User: How can a small binder cover a mostly helical surface where tyrosines and aliphatic side chains lie among charged ones? It has to bury greasy groups without stranding polar ones away from water.

The target is a Clostridium phosphohydrolase: MKVESFSKKDEFKIEDYLPSVKRPIEDILKEIEDISKEEFKSEEIITLDKYFFGNNEFLHKFKRGIGGARQHHNYIGGLAEHTLNVMYIAKILAYRYNCRNKEIAILAAKLHDIGKIKEYFVEGPFSYTLRGEMEGHIVMGITMLEEAFRENPELYSEEFKERMKGCVVQHHGKLEYGSPKAPNTEEAYIVHYADYVDATMNKISQIKEGLEPNTWSDYDRRIGGKLYI

The starting minibinder is: MSDEEQDEQFLKMMEAIAEVIEELMREYLKELSGGKNIEPNEEFVKRFMKNLRKEMEDDFEDWKEWRKEQEEEEEQ

In silico complex, binder last:
């Protein structure tokens, strides 16, 4: 009969057993920062960005964020990876069409899912926090934006604030997907479609993970068909 | 700007978005297929873009309704 040692968890970290993004998180953050440095010029944009991404506590939680519990980006760092991809796509769209509010489109892409750092529990098997169950990330994201705006009440014009909040509110596209309002600005459509594309790309990436090159997937409900890898 | 001119501008934006998305999806699937364009990937892209363009048509109609409401508010 063997007696197990009670309790040595000093080398156990649950994070070592949770799914995580495959790329180094610091490379993802550098790419996010590079886009931000290239694109953000106006004082309102730079100040709002710095309120979040210049805050070490926020950044720590953001780096550990997931994009969702089950379907896509459902791993540690998935929020950051999703954010980068949506920013990149939003930038391409904004320049291709010559969106009037390019900085807003790109910053809104960067901030559209920040409420997810409060929505999910990530210190064990992924689940919702109480606030996540009650409010959802869109509502929590708007609350976070309003807190940021109140820190510099004379800086942010009403036009800027409403356009930024509009992009966050509207980024799921339809009420049945959780957006209280459909997109109604150039930048809101850009963020919505960038988000839609990245969700599809992530599903495809996950489907290919278990397959050899030059083979067919099984039918996958997430894409409504089969995919040749 | 007339309603017709605004409609044309909105539709031009939607077409630019659709073109970029189609290019991104096609290139991504080509990369997954060893750098080759293959018929199953083209079928997936066509299906994806058909659904996307249907959503864009709905968005155009919603945008026209929103614009109409804003114009009425400004006239008051």
């Amino acid at each position: 009969m063997k007696v197990e040692s009670f309790s040595k968890k000093d080398e156990f970290k649950i994070e070592d057993y949770l799914p995580s993004v495959k790329r180094p998180i610091e490379d993802i953050l550098k790419e996010i920062e590079d886009i931000s440095k290239e694109e953000f010029k106006s004082e309102e944009i730079i100040t709002l960005d710095k309120y979040f991404f210049g805050n070490n506590e926020f950044l720590h939680k953001f780096k550990r964020g997931i994009g969702g519990a089950r379907q896509h980006h459902n791993y540690i760092g998935g929020l950051a990876e999703h954010t980068l991809n949506v920013m990149y796509i939003a930038k391409i769209l904004a320049y291709r069409y010559n969106c009037r509010n390019k900085e807003i489109a790109i910053l809104a892409a960067k901030l559209h899912d920040i409420g997810k750092i409060k929505e999910y529990f990530v210190e064990g098997p992924f689940s919702y926090t109480l606030r996540g169950e009650m409010e959802g990330h869109i509502v929590m994201g708007i609350t976070m934006l309003e807190e940021a705006f109140r820190e510099n009440p004379e800086l942010y014009s009403e036009e800027f604030k409403e356009r930024m909040k509009g992009c966050v509110v509207q980024h799921h596209g339809k009420l049945e997907y959780g957006s209280p309002k459909a997109p109604n600005t150039e930048e809101a459509y850009i963020v919505h479609y960038a988000d839609y594309v990245d969700a599809t790309m992530n599903k495809i990436s996950q489907i290919k993970e278990g397959l050899e090159p030059n083979t067919w997937s099984d039918y996958d409900r997430r894409i409504g068909g089969k995919l040749y890898i | 700007m007339s309603d017709e001119e605004q409609d044309e501008q909105f539709l031009k934006m939607m077409e630019a978005i659709a073109e970029v998305i189609e290019e991104l999806m096609r290139e991504y699937l080509k990369e997954l297929s060893g750098g080759k364009n293959i018929e199953p990937n083209e079928e997936f892209v066509k299906r994806f873009m058909k659904n996307l363009r249907k959503e864009m048509e709905d968005d155009f109609e919603d945008w026209k309704e929103w614009r109409k409401e804003q114009e009425e508010e400004e006239e008051q």

Expert: The structures and outcomes discussed here all come from computation, not measurement. The binder lays two helices against the target. Each variant is built on and compared with the working design, the best so far, which is replaced only when surpassed.

User: What does P40F+E55S do? Binder Pro40 rests on target Trp216 and Tyr228, while binder Glu55 hydrogen-bonds to target His192 and touches Tyr193.

Expert: It scores below the starting design. No reliable pose emerges, so the cause is uncertain, though serine may be too short to reach the glutamate's partners.

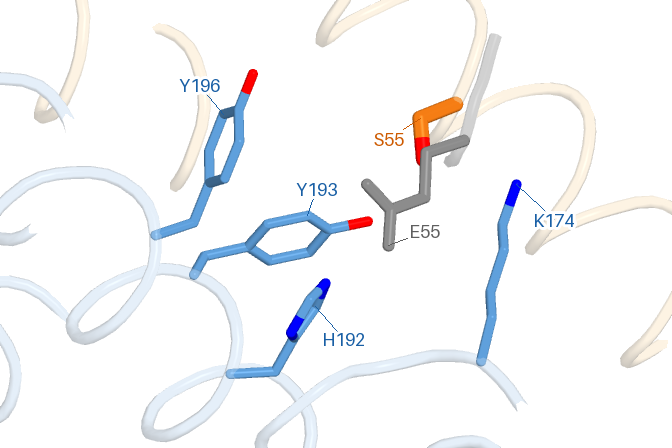
E55S near target Lys174, His192, Tyr193 and Tyr196, with the old side chain gray, the new one orange and target residues blue. The close-ups each come from a single predicted structure, whose polar contacts are dashed; a bond that most other predictions lack is treated as absent in the text.

User: And M14L+V20Y+F44T? Binder Met14 touches target Tyr189 and Tyr193, Val20 meets target Ile92, Leu93 and Arg96, and Phe44 covers target Ile204, Ile223 and Leu227.

Expert: Predicted affinity decreases sharply, and the binder cannot be placed with confidence. Tyrosine may crowd position 20, or threonine may leave a hydrophobic patch uncovered.

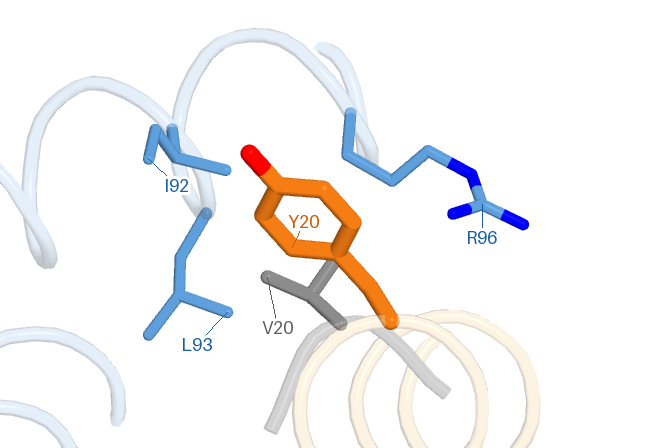
V20Y overlaid on the earlier pose, beside target Ile92, Leu93 and Arg96.

User: What about S33D+R47P? Binder Ser33 grazes target Tyr228 and Ile229, and Arg47 skims target Ile223, Gly224 and Gly225.

Expert: Computed binding goes far down, with no dependable pose. Proline lacks the backbone hydrogen that a helix needs, so it may disrupt the binder's second helix.

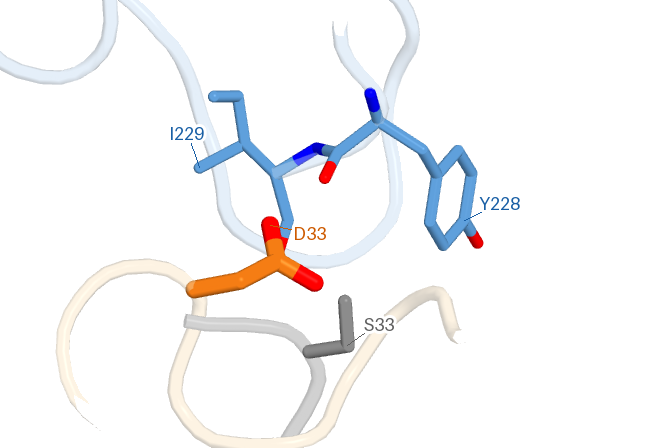
S33D superimposed on the earlier pose, near target Tyr228 and Ile229.

User: How does N41M+F44W+W66L fare? Binder Asn41 brushes target Tyr228, Phe44 covers target Ile204, Ile223 and Leu227, and Trp66 has no consistent partner.

Expert: Predicted affinity is essentially unchanged, so the starting design stays. Met41 reaches target Ile229, and Trp44 keeps target Ile204 and Leu227. Binder Asn37 replaces Ile38 against target Tyr228 and hydrogen-bonds to Asn214. Another aromatic seems tolerable at position 44, although gains and losses may cancel.

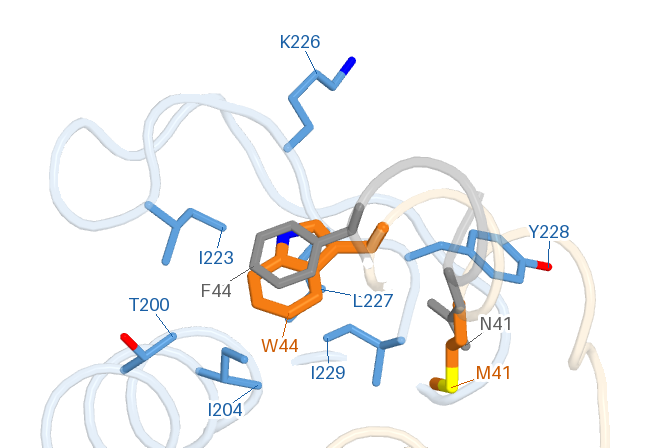
F44W and N41M among target residues including Ile204, Ile223, Leu227 and Ile229.

User: What happens with L29R+D58E? Binder Leu29 lies against target Ile204, and Asp58 forms a salt bridge with target Lys174.

Expert: The modelled interface deteriorates, and the pose is uncertain. D58E preserves the charge, so the likelier cost is putting charged arginine against a hydrophobic isoleucine.

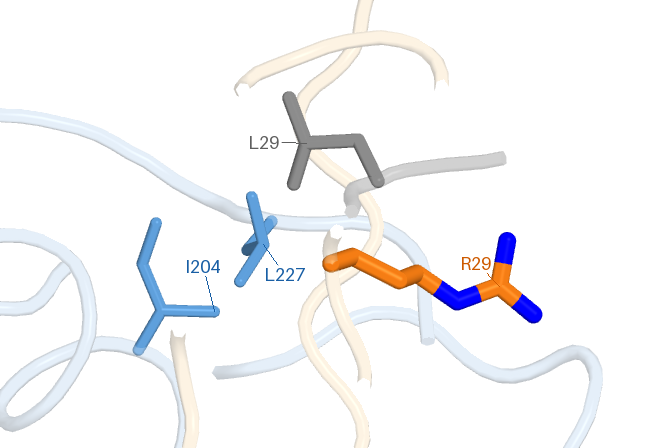
L29R overlaid on the earlier pose, beside target Ile204 and Leu227.

User: And F44L+F48E? Binder Phe44 sits on the target's Ile204 patch, and Phe48 on target Tyr196 and Thr200.

Expert: This variant scores far below the working design and has no trustworthy pose. Removing both rings probably sacrifices packing, and glutamate would be costly to bury.

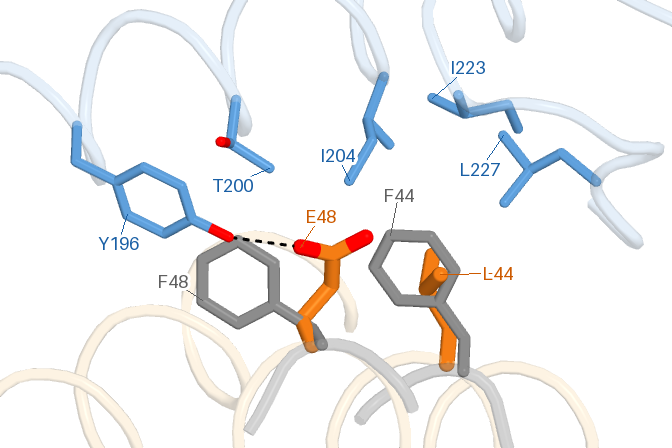
F44L and F48E with target Tyr196, Thr200, Ile204, Ile223 and Leu227.

User: What about I17F+N51Q? Binder Ile17 touches target Leu93 and Tyr193, while Asn51 makes no lasting contact.

Expert: Predicted affinity increases greatly, and this becomes the working design. Phe17 keeps those partners and adds target Tyr97, Tyr189 and Ile190. Gln51 only grazes target Tyr196, and binder Glu55 loses its hydrogen bond to target His192. The ring probably fills an aromatic-lined hollow better than isoleucine, though neither substitution is tested alone.

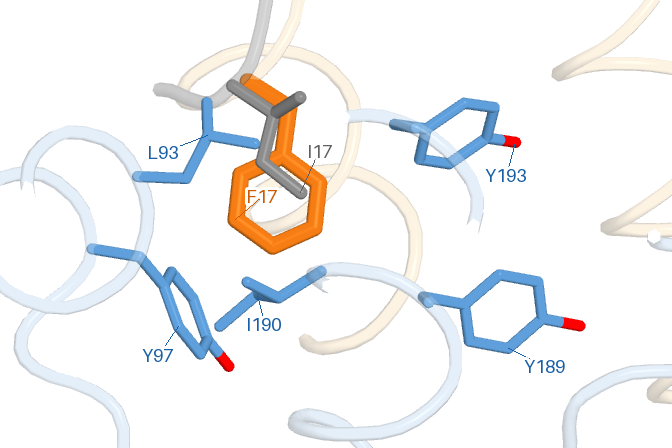
I17F among target Leu93, Tyr97, Tyr189, Ile190 and Tyr193.

User: How about E19Q+E23Q+S33Y? Both binder glutamates now form salt bridges with target Arg96, and Ser33 brushes target Ile229.

Expert: Computed binding goes down steeply. Gln19 hydrogen-bonds to target Arg96, but Gln23 disengages. Tyr33 meets target Lys208, Tyr228 and Ile229 and bonds to the Tyr228 backbone, while binder Phe17 loses target Tyr189. The lost charge pairing may outweigh the added contacts.

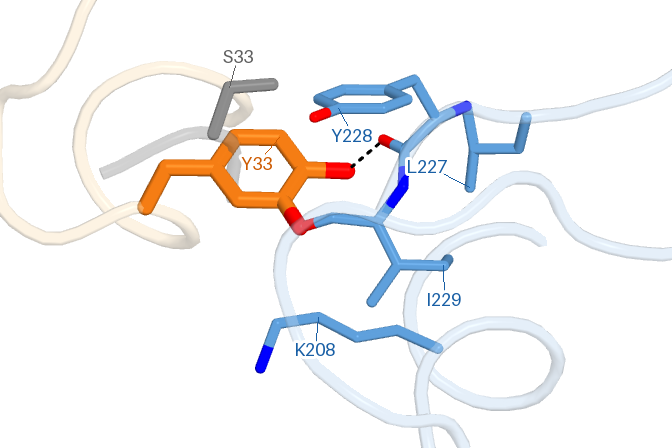
S33Y with target Lys208, Leu227, Tyr228 and Ile229.

User: What does V20A+Y28H do? Binder Val20 meets target Ile92, Leu93 and Arg96, and Tyr28 lies on target Met201 and Ile204.

Expert: The modelled interface improves, and both substitutions carry forward. Ala20 touches only target Arg96. His28 keeps the tyrosine's packing and hydrogen-bonds to target Ser205 and the Met201 backbone. Binder Leu32 gains target Ile204, and Asn41 replaces Ile38 against target Tyr228. A compact polar ring may suit this partly polar spot, or alanine may let the helix settle.

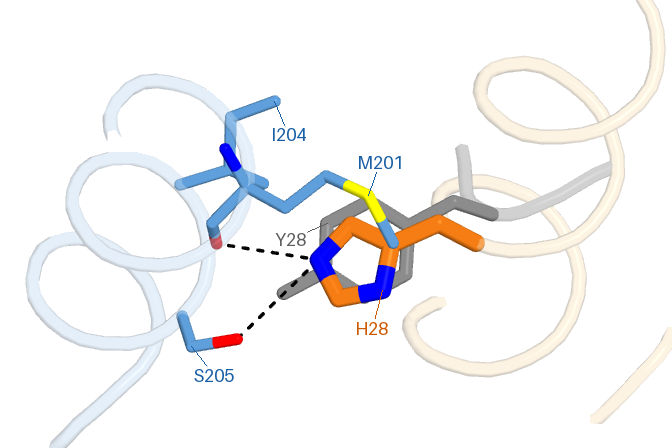
Y28H beside target Met201, Ile204 and Ser205.

User: And S33M+D59I? Binder Ser33 skims target Tyr228 and Ile229, while Asp59 touches target Tyr189 and hydrogen-bonds to Tyr193.

Expert: It scores far below the working design, and its placement is unresolved. Isoleucine's side chain cannot accept that hydrogen bond, which may contribute.

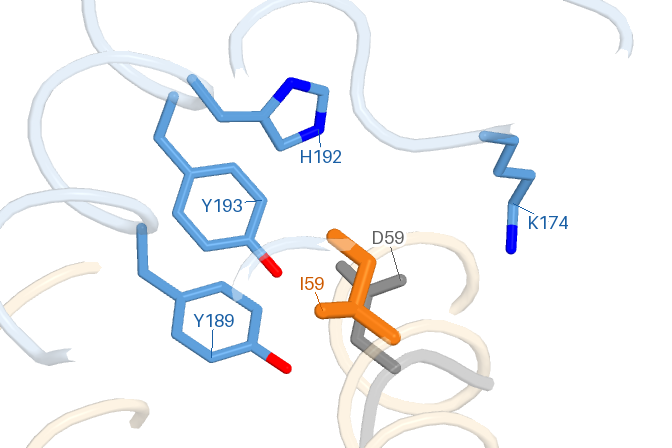
D59I superimposed on the earlier pose, with target Lys174, Tyr189, His192 and Tyr193.

User: What about E19R+D59E+D62L? Binder Glu19 now just brushes target Arg96, Asp59 bonds to target Tyr193, and Asp62 pairs with target Lys174.

Expert: Predicted affinity decreases markedly. Arg19 and Leu62 find no stable partners, and Glu59 only grazes target Lys174, Tyr189 and Tyr193. The hydrogen bond may need aspartate's shorter reach, but the lost salt bridge or repulsion from target Arg96 could also matter.

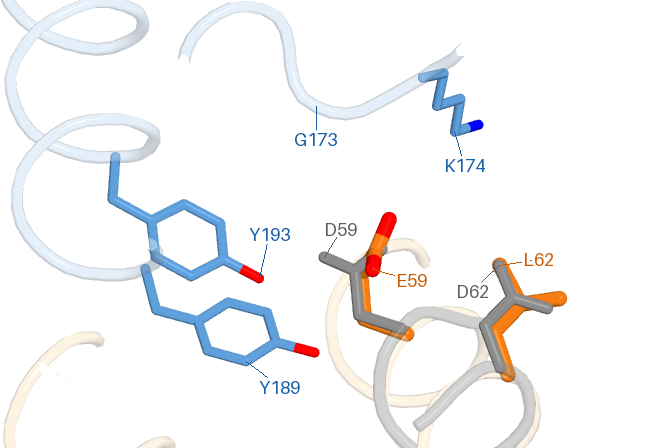
D59E and D62L near target Gly173, Lys174, Tyr189 and Tyr193.

User: How does K12S+S33M fare? Binder Lys12 lightly touches target Tyr97, as Ser33 does target Tyr228 and Ile229.

Expert: The modelled interface deteriorates badly. Ser12 still grazes target Tyr97, and Met33 lies against target Leu227 and Ile229. However, binder Met25, His28 and Asn41 lose their packing against target Thr200, Ile204 and Tyr228, respectively. Bulk at position 33 may nudge these residues out of place.

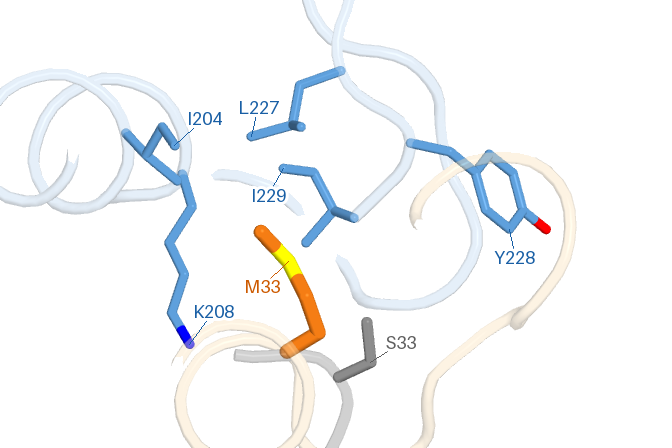
S33M with target Ile204, Lys208, Leu227, Tyr228 and Ile229.

User: And M13L+L32F? Binder Met13 nestles among target Tyr97, Glu186 and Tyr189, and Leu32 meets target Ile204 and Lys208.

Expert: Computed binding goes down heavily, with no reliable pose to explain why. Both positions remain hydrophobic, which suggests that shape matters at one or both.

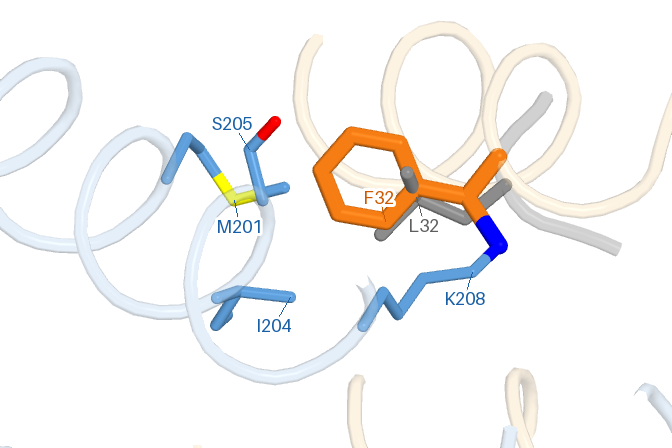
L32F beside target Met201, Ile204, Ser205 and Lys208.

User: What happens with M13P+A16F+L52Y? Binder Met13 has those same partners, Ala16 touches target Tyr97, and Leu52 rests on target Tyr193 and Tyr196.

Expert: The variant scores far below the working design and has no convincing placement. Proline may distort the first helix, and either new ring may be too large for its space.

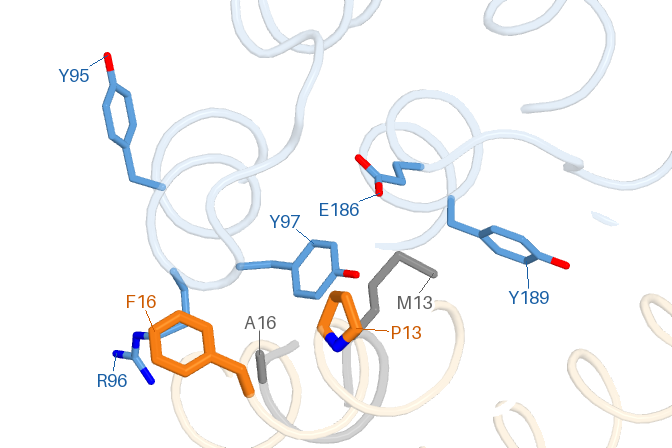
M13P and A16F overlaid on the earlier pose, near target Tyr95, Arg96, Tyr97, Glu186 and Tyr189.

User: What about I38K+P40Q+E55K? Binder Ile38 now lacks a steady partner, Pro40 rests on target Trp216 and Tyr228, and Glu55 skims target Lys174 and Tyr193.

Expert: Computed binding goes up, so all three join the working design. Lys55 hydrogen-bonds to target His192 and lies along His192, Tyr193 and Tyr196. Gln40 retains target Tyr228, Lys38 stays free, and binder Asn37 engages target Tyr228 and the Ile229 backbone as Asn41 lets go. Lysine's long hydrocarbon stem plausibly suits the rings around position 55, though its effect is not isolated.

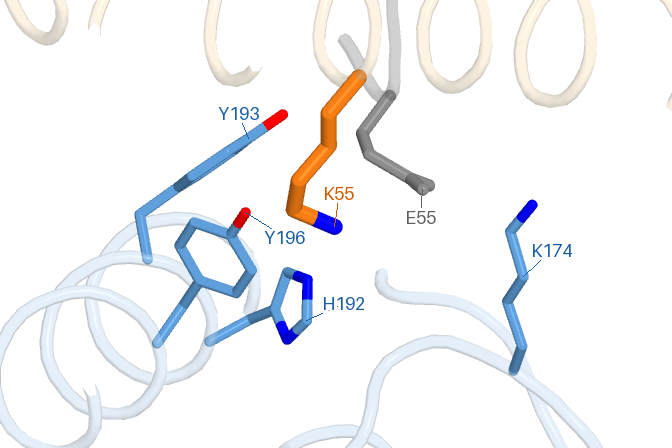
E55K with target Lys174, His192, Tyr193 and Tyr196.

User: And E19W+S33Q? Binder Glu19 brushes target Arg96, while Ser33 now has no persistent contact.

Expert: Predicted affinity decreases. Trp19 leans on target Arg96 and Gln33 grazes target Lys208, but binder Glu23 loses its salt bridge to that arginine, and Leu32 leaves target Ile204. The new packing may be a poor exchange for the ion pair.

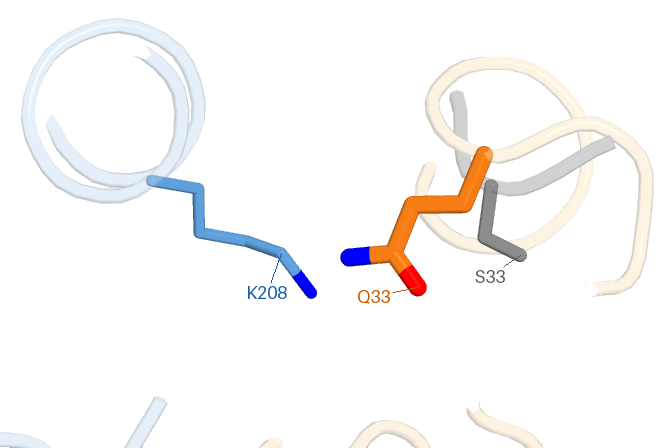
S33Q near target Lys208, with the earlier binder overlaid on the new pose.

User: What does H28K+N41H do? Binder His28 touches target Met201 and bonds to its backbone, while Asn41 is unengaged.

Expert: Computed binding holds about level, and the working design stays. Lys28 still touches target Met201 but bonds to Ser205 instead. His41 bonds to the target's Tyr228 backbone, and binder Met25 loses target Thr200. These exchanges may roughly balance.

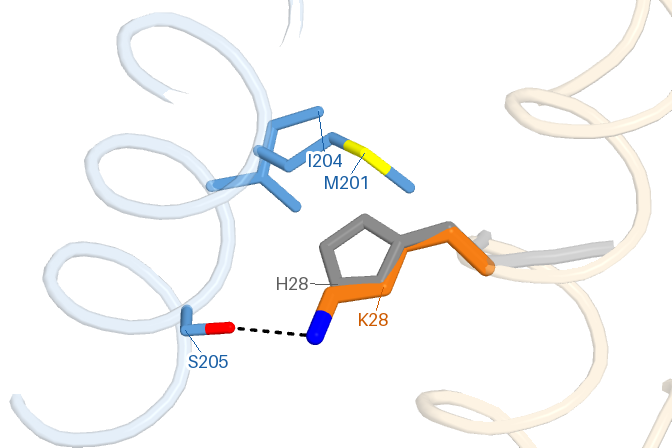
H28K beside target Met201, Ile204 and Ser205.

User: Which design comes out best overall?

Expert: The one carrying I17F+V20A+Y28H+I38K+P40Q+N51Q+E55K. It scores far above the start, and its interface is predicted with confidence.

Its sequence is: MSDEEQDEQFLKMMEAFAEAIEELMREHLKELSGGKNKEQNEEFVKRFMKQLRKKMEDDFEDWKEWRKEQEEEEEQ

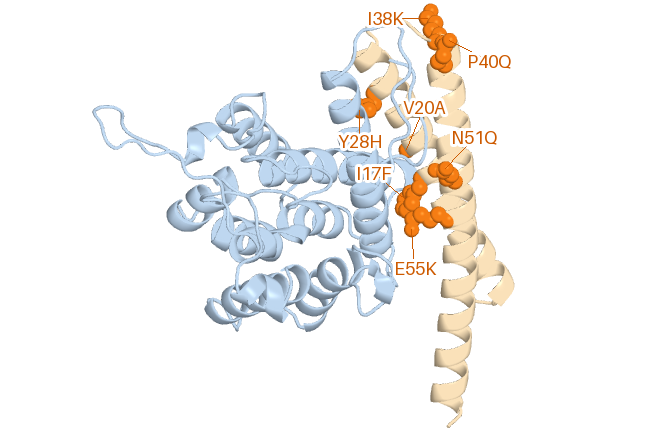
The final complex, with the target pale blue, the binder pale orange and side chains that differ from the start as orange spheres.

User: What does this target want from a binder?

Expert: The predictions favor a closely fitted hydrophobic core with polar partners around it, although grouped substitutions make each preference an inference. On the binder's first helix, they favor aromatic Phe17 among target Leu93, Tyr97, Tyr189, Ile190 and Tyr193, supported by Met13 and Met14, with small residues at 16 and 20. Binder Ile21, Leu24, Met25, Leu29 and Leu32 extend that nonpolar stripe toward target Ile204. On the second helix, they favor aromatics at 44 and 48, leucine at 52 and lysine at 55, the last lying along target His192, Tyr193 and Tyr196.

The favored polar pairings are binder Glu23 with target Arg96, binder Asp59 with target Tyr193, and a hydrogen-bond donor at 28 near target Met201 and Ser205. The predictions argue against prolines at helical positions 13 and 47, charges at 29 or 48, and removing the acids facing target Arg96. They also favor leaving Ser33 small: every variant that enlarges it scores below its working design, even when the new side chain gains contacts.